Side-chain swaps in a minibinder against a DUF952 protein

The target, a DUF952 domain-containing protein from Hyphomicrobiales: MRILYKILAADQWDAAQAVGLFTGSAVDVADGFIHLSTAGQMRETAARHFAGQDGLVLVGFREEDLPNLRWEPSRGGDLFPHVYGAIDTALAVSVDPLPLEGGAHRFPRGAA

The starting minibinder, 65 residues long: SLSPAERKQAREKREIEAQIVLLEKAKKKAKRLIAEGKGTPATKEILGYILAFLKFLRKKRKTFP

The two are predicted to dock like this:
């Protein structure tokens, strides 16, 4: 089963880990679900919503471990993974820096 | 026996209840960190989200039989 990814500020992830639960970024809370990306979607997500931001991490979750996962169309008709609930931080299978290099984020080679 | 609609509703209620348990546990941990002087601004923000999410889920739980 594939890995789904969340891009967020490292300090937000650290605070979630200390609490044991990820409830979503501000956008996720406002929308009522946690936005995730596939490996094929994550670079566009970074470019559209995180351009120019440093201090980010890329957190991976196994799709099969996520509660209340729905694949829902967004603009353009593509399906995006949405989690309708909070995520136990122990379910993270990877946490990698997502540094800003040359105006774009450098993704880890094994993120697939 | 339950209909497909009733099974879906029962599943949704169980999912809400499981989320409430996770949020209550996280609430206690966030409050403990803050009380111990180990909370950050992000910790306090997460606690705010937890409290709001609990309020929403507790209200939603009441809509189930």
């Amino acid at each position: 089963m594939r890995i789904l990814y969340k891009i967020l500020a490292a300090d937000q992830w650290d605070a979630a880990q200390a609490v044991g639960l990820f409830t979503g970024s501000a956008v996720d809370v406002a929308d009522g679900f946690i936005h995730l990306s596939t490996a094929g979607q994550m670079r566009e997500t970074a470019a559209r919503h995180f351009a120019g931001q440093d201090g980010l991490v890329l957190v991976g979750f196994r799709e099969e471990d996520l509660p209340n996962l729905r694949w829902e169309p967004s603009r353009g008709g593509d399906l995006f993974p949405h989690v309708y609930g909070a995520i136990d931080t122990a379910l993270a299978v990877s946490v990698d820096p997502l540094p800003l290099e040359g105006g774009a984020h450098r993704f880890p080679r094994g993120a697939a | 026996s339950l209909s497909p609609a009733e099974r879906k509703q029962a599943r949704e209620k169980r999912e809400i209840e499981a989320q409430i348990v996770l949020l209550e546990k996280a609430k206690k941990k966030a409050k403990r960190l803050i009380a111990e002087g180990k909370g950050t601004p992000a910790t306090k923000e997460i606690l705010g989200y937890i409290l709001a999410f609990l309020k929403f889920l507790r209200k939603k739980r009441k809509t189930f039989p």

Two binder helices cover the site. On helix 1, Leu22, Leu23 and Ala26 gather around target Leu21, while Gln19 hydrogen-bonds to the backbone of target Ala86. On helix 2, Ile46 rests on a target helix at Ala15 and Ala16, Tyr49 meets target Val29, and Phe53 lies against target Gly85. Residues belong to the binder unless marked as the target's. All structures and changes in binding here are computed, not measured.

1. Glu15 to Asn with Ala30 to Phe, versus the starting design: a large predicted advantage to the start, which remains the incumbent. Glu15 only grazes target Asn68, as Ala30 does target Val19. Phenylalanine may be too bulky here, but the candidate cannot be placed reliably, so the cause is uncertain.

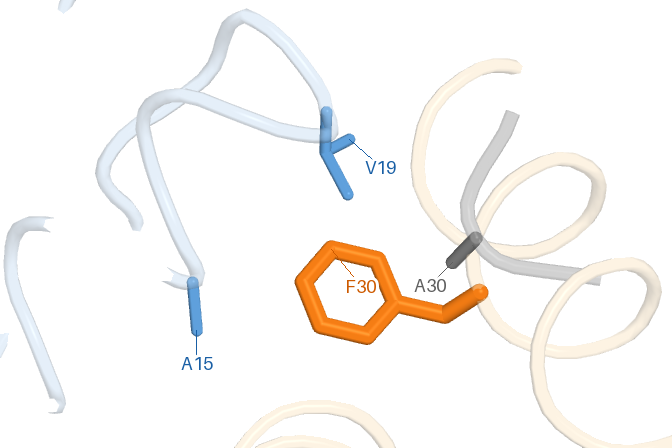
Ala30 to Phe beside target Ala15 and Val19, with the old side chain gray, the new one orange and target residues blue. In every panel, a dashed line is a polar contact in that particular model; the discussion ignores those that don't recur across predictions.

2. Following Ala26 to Ser, the target is expected to be bound about as well as by the incumbent, which stays. Serine keeps alanine's contact with target Leu21, so a small hydroxyl seems tolerable. Ala30 and Ile50 gain contacts, while Gln19 slips off target Gly85.

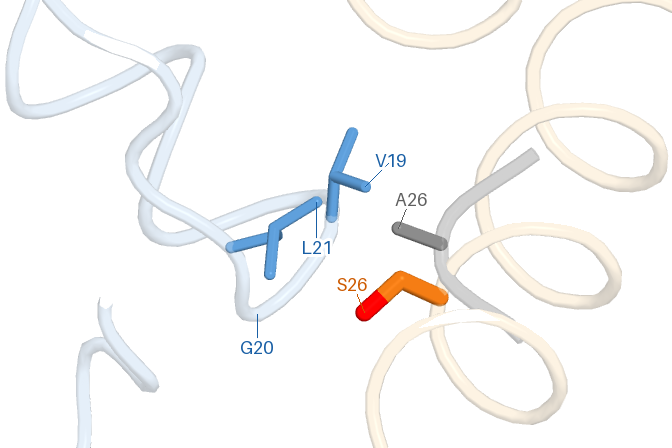
Ala26 to Ser beside target Val19, Gly20 and Leu21.

3. With Glu15 to Trp and Lys29 to Phe, the modelled grip loosens greatly, and both swaps are dropped. Tryptophan spreads across target Asn68, Tyr84 and Gly85, and phenylalanine retains lysine's contact with target Val19. These contacts do not explain the loss: covering more surface need not help.

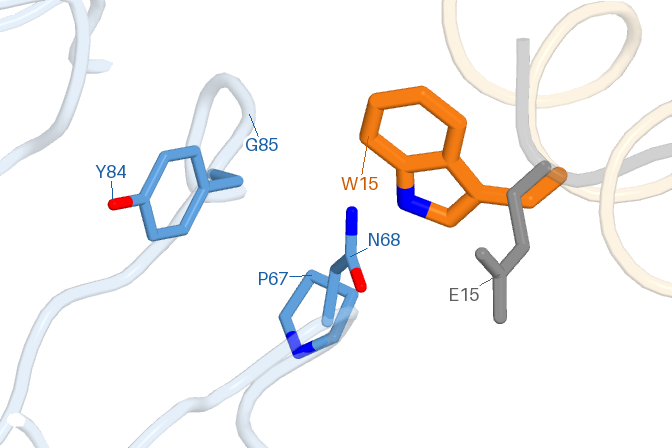
Glu15 to Trp beside target Asn68, Tyr84 and Gly85.

4. The candidate with Gln19 to Ala and Ile46 to Trp is modelled as a much weaker binder and is discarded. No trustworthy placement emerges. Alanine cannot make glutamine's hydrogen bond to target Ala86, and tryptophan may crowd target Ala15 and Ala16; either could be responsible.

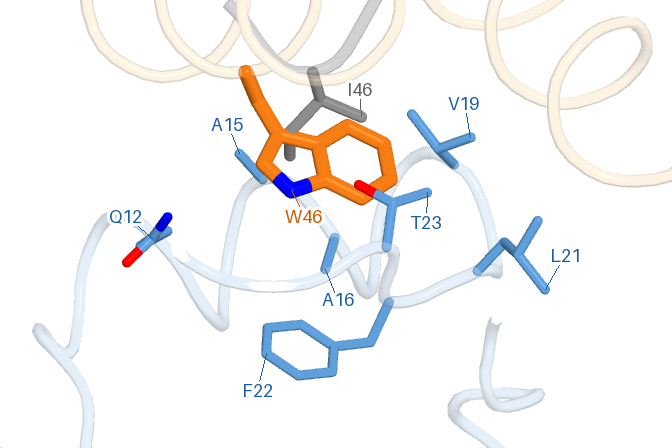
Ile46 to Trp near target Ala15, Ala16 and Leu21.

5. Here is what Thr43 to Trp with Tyr49 to Val does: it sharply lowers predicted affinity, so the incumbent stands. Thr43 skims target Ala15 and Val19, while Tyr49 leans on target Val29. The candidate's position is too uncertain to show what replaces those contacts.

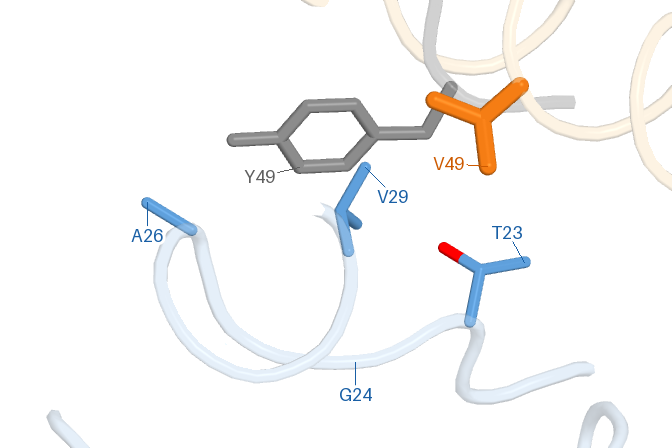
Tyr49 to Val near target Thr23, Ala26 and Val29.

6. Tyr49 to Leu is predicted to help binding, and this candidate becomes the incumbent. Leucine keeps tyrosine's contact with target Val29 and adds target Ser25 and Ala26. Its compact, nonpolar branch probably fits these small residues better than a long, flat ring does.

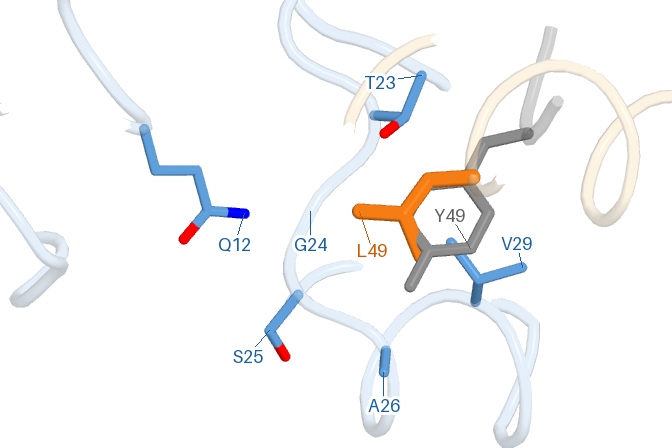
Tyr49 to Leu beside target Ser25, Ala26 and Val29.

7. Ala42 to Gly with Thr43 to Ile, versus the incumbent: a predicted tie, and neither is kept. Glycine gives up alanine's contacts with target Asp11 and Gln12, while isoleucine settles against target Ala15, which threonine only brushes. Loss and gain may cancel.

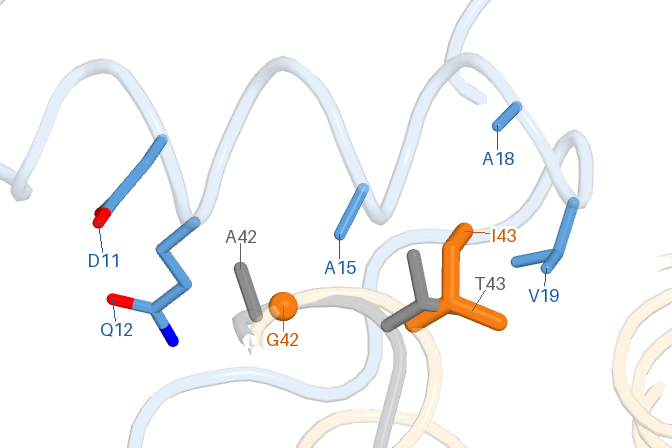
Ala42 to Gly and Thr43 to Ile near target Asp11, Gln12 and Ala15.

8. Following Phe56 to Tyr, predicted binding roughly matches the incumbent's, so phenylalanine stays. Neither ring makes lasting contact with the target in this comparison, which probably leaves the added hydroxyl little to do.

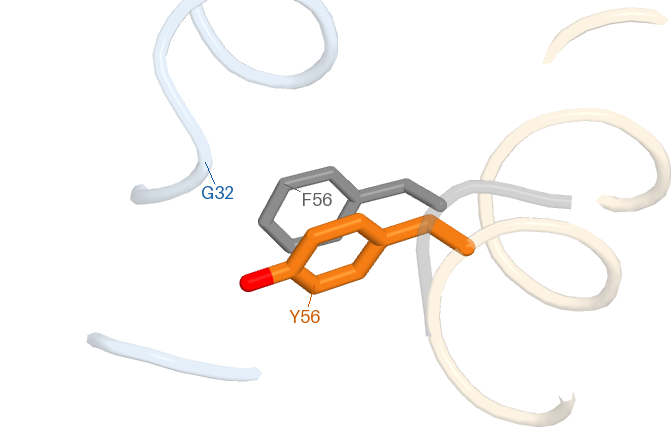
Phe56 to Tyr with target Gly32.

9. With Ala26 to Ile and Leu49 to Tyr, the computed grip is far looser, and the incumbent holds. The candidate finds no dependable position. Restoring tyrosine undoes an earlier gain, and isoleucine may be too large where alanine meets target Leu21, but their effects cannot be separated.

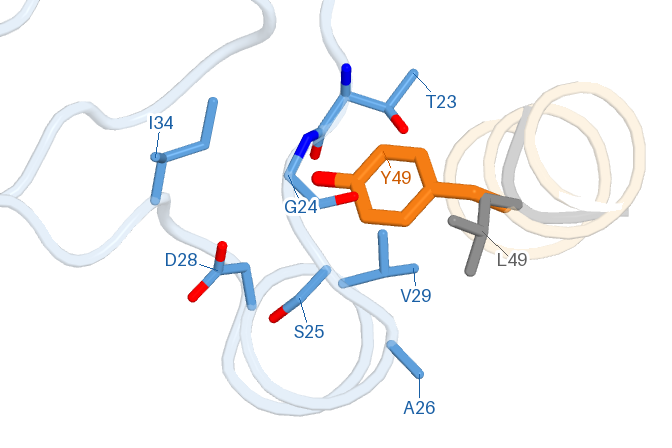
Leu49 to Tyr, laid onto the earlier design's pose, near target Ser25, Ala26 and Val29.

10. The candidate with Glu15 to Gln and Ala30 to Thr is modelled as a stronger binder and becomes the incumbent. Glancing contacts turn firm: Gln15 lies against target Asn68 and hydrogen-bonds to it, and Thr30 reaches target Val19. An amide can both donate and accept hydrogen bonds, and threonine adds modest bulk, so either swap could contribute.

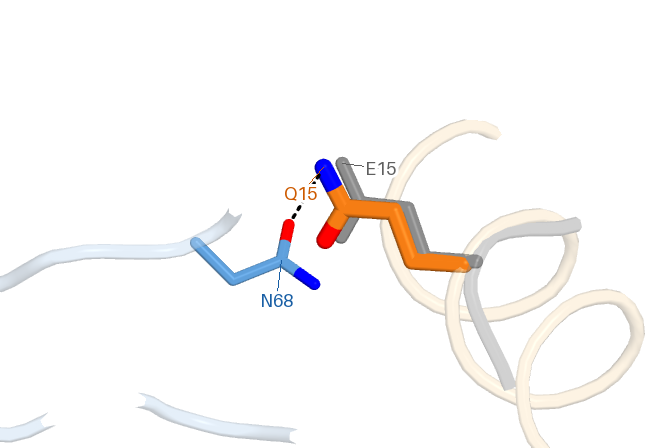
Glu15 to Gln beside target Asn68.

11. Leu23 to Phe lowers predicted affinity and is dropped. Leucine sits against target Leu21, whereas the ring meets target Thr23, Gly85 and Ala86. Gln19 loses its hydrogen bond to target Ala86, Lys29 loses its bond to target Ala18, and Gln15 switches from target Asn68 to Arg70. The larger side chain seems to disturb contacts along helix 1.

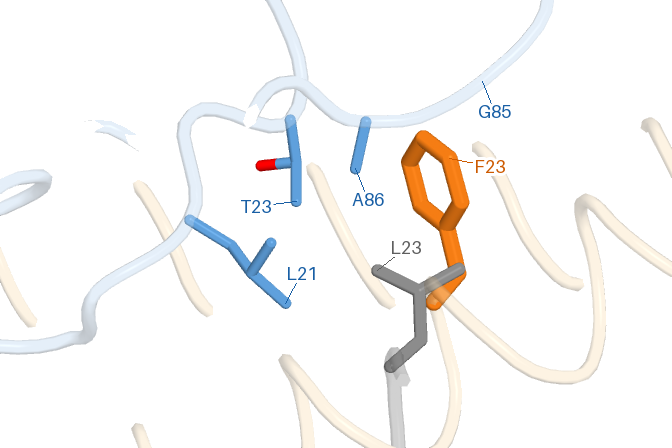
Leu23 to Phe among target Leu21, Thr23, Gly85 and Ala86.

12. Gln19 to Asn with Ile46 to His is predicted to help binding, giving a new incumbent. The shorter amide preserves the bond to target Ala86. Histidine still covers target Ala15 and Ala16 but also hydrogen-bonds to the backbone of target Leu21, which isoleucine's side chain cannot do. Elsewhere, Glu12 gains a salt bridge to target Arg70 and Leu22 meets target Leu21, while some helix 1 contacts with target Ala18 and Val19 lapse. The new polar contacts plausibly outweigh those losses, though neither swap can be credited alone.

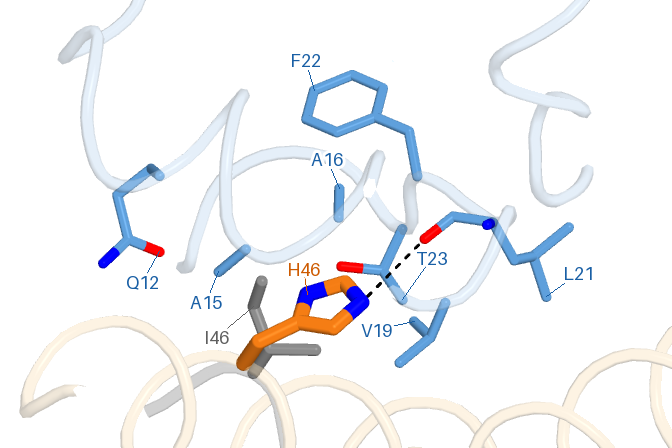
Ile46 to His beside target Ala15, Ala16 and Leu21.

13. Asn19 to Glu with Ala52 to Lys, versus the incumbent: a large predicted advantage to the incumbent. Glutamate keeps the bond to target Ala86, and lysine, like alanine, hardly reaches target Val29. However, Glu12 and Gln15 lose their holds on target Arg70 and Asn68, so the new charges may do their harm indirectly.

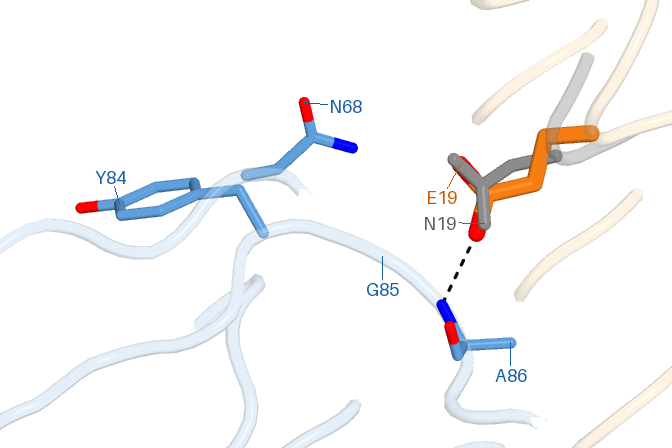
Asn19 to Glu near target Asn68, Gly85 and Ala86.

14. Following Leu23 to Phe and Leu49 to Ser, the target is expected to be bound far worse than by the incumbent, which stays. Phenylalanine again leaves target Leu21, and Asn19 moves its backbone bond from target Ala86 to Tyr84. Serine trades leucine's contact with target Ala26 for hydrogen bonds to target Thr23 and Gly24. Such bonds may add little, since they replace bonds to water.

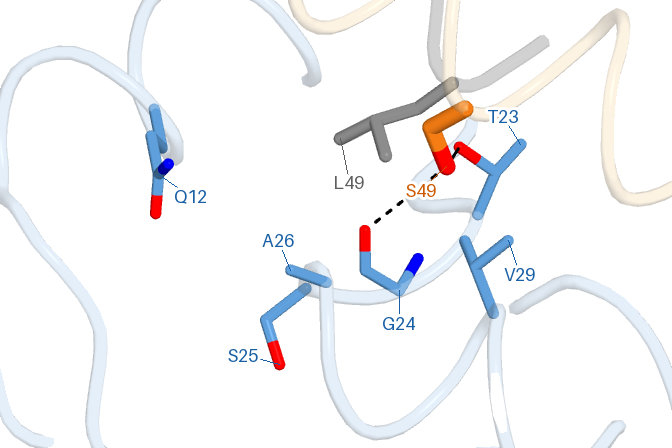
Leu49 to Ser near target Thr23, Gly24 and Ala26.

15. With Gln15 to His, the modelled grip neither tightens nor loosens appreciably, and glutamine is retained. Histidine reproduces both the packing and the hydrogen bond with target Asn68, suggesting that either polar side chain can fill this role.

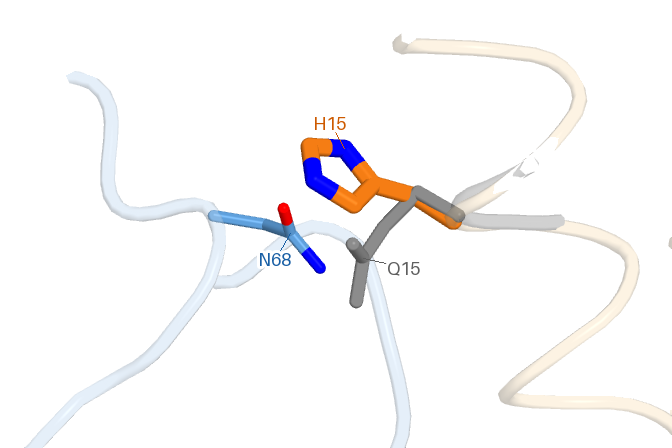
Gln15 to His beside target Asn68.

16. The candidate with Leu23 to Tyr and Ile50 to Glu is modelled as a far weaker binder and is set aside. Tyrosine bonds to the backbone of target Thr23, but both it and Ala26 are out of contact with target Leu21, and Asn19 again shifts to target Tyr84. Glutamate presses on target Thr23, which isoleucine only skims. Ring bulk or a partly buried charge could account for the loss.

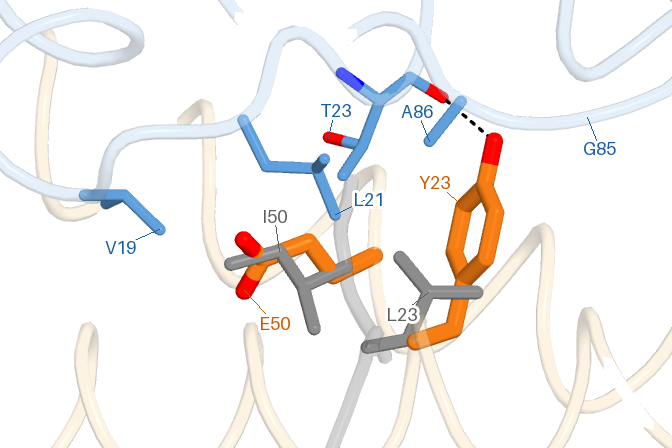
Leu23 to Tyr and Ile50 to Glu near target Leu21, Thr23 and Ala86.

17. Asn19 to Leu with Leu23 to Phe greatly lowers predicted affinity, and neither is kept. Leu19 still touches target Gly85 but lacks a polar group for target Ala86. Phe23 once more abandons target Leu21, and the Glu12 salt bridge disappears. Extra packing by Leu33 and Leu49 apparently cannot compensate.

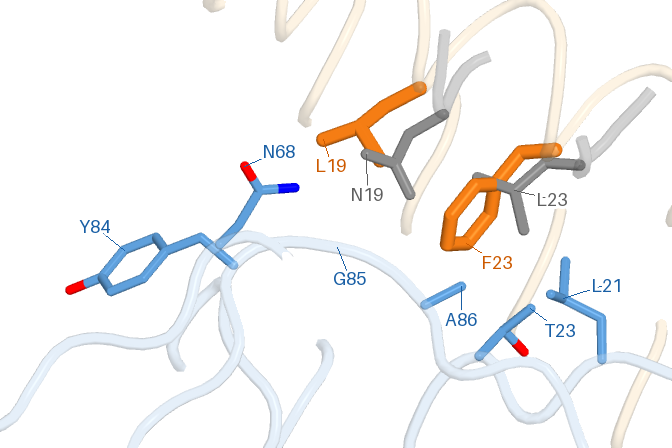
Asn19 to Leu and Leu23 to Phe near target Leu21, Gly85 and Ala86.

18. Leu22 to Tyr with Leu49 to Ser is predicted to hurt binding badly, leaving the incumbent in place. Tyrosine maintains contact with target Leu21, but serine loses target Ala26 and merely brushes nearby residues. Asn19 also lifts off target Gly85, and Phe53 off target Val29. Lost nonpolar packing is a plausible cause, though tyrosine may share the blame.

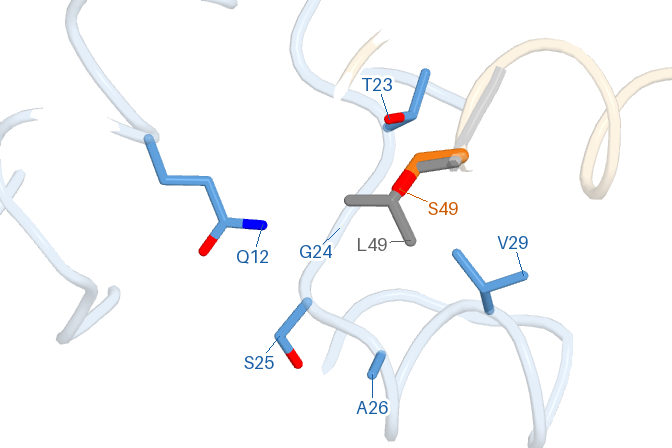
Leu49 to Ser near target Thr23, Gly24, Ala26 and Val29.

The best design overall is candidate 12: SLSPAERKQAREKRQIEANIVLLEKAKKKTKRLIAEGKGTPATKEHLGLILAFLKFLRKKRKTFP

It carries Glu15 to Gln, Gln19 to Asn, Ala30 to Thr, Ile46 to His and Tyr49 to Leu. It is predicted to bind far better than the start, and its interface is modelled with confidence.

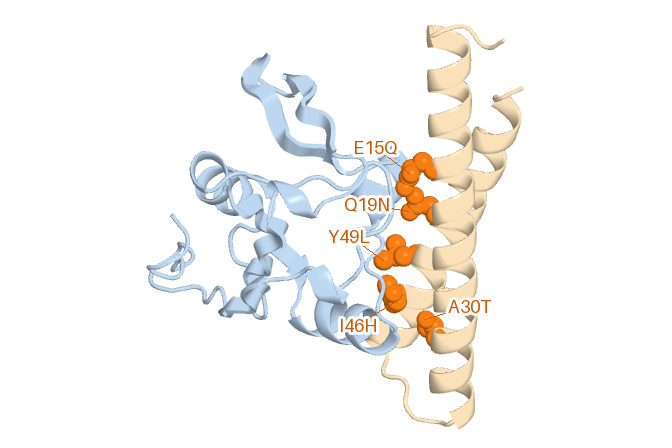
The final complex, with the target pale blue, the binder pale orange and side chains that differ from the start as orange spheres.

For this target, the predictions favor compact nonpolar packing supported by well-placed polar groups. Leu22, Leu23 and a small residue at 26, alanine or serine, surround target Leu21. Leucine at 49 suits the patch around target Ala26, and Phe53 spans target Thr23, Val29, Gly85 and Ala86. The favored polar set is glutamine or histidine at 15 for target Asn68, an amide at 19 for the backbone of target Ala86, histidine at 46 for the backbone of target Leu21, and Glu12 opposite target Arg70.

The clearest things to avoid are an aromatic ring at 23 and tyrosine in place of leucine at 49. Serine or valine at 49, non-amide residues at 19, and large rings at 15, 30, 43 or 46 also fare poorly in the predictions, though each appears only alongside another swap.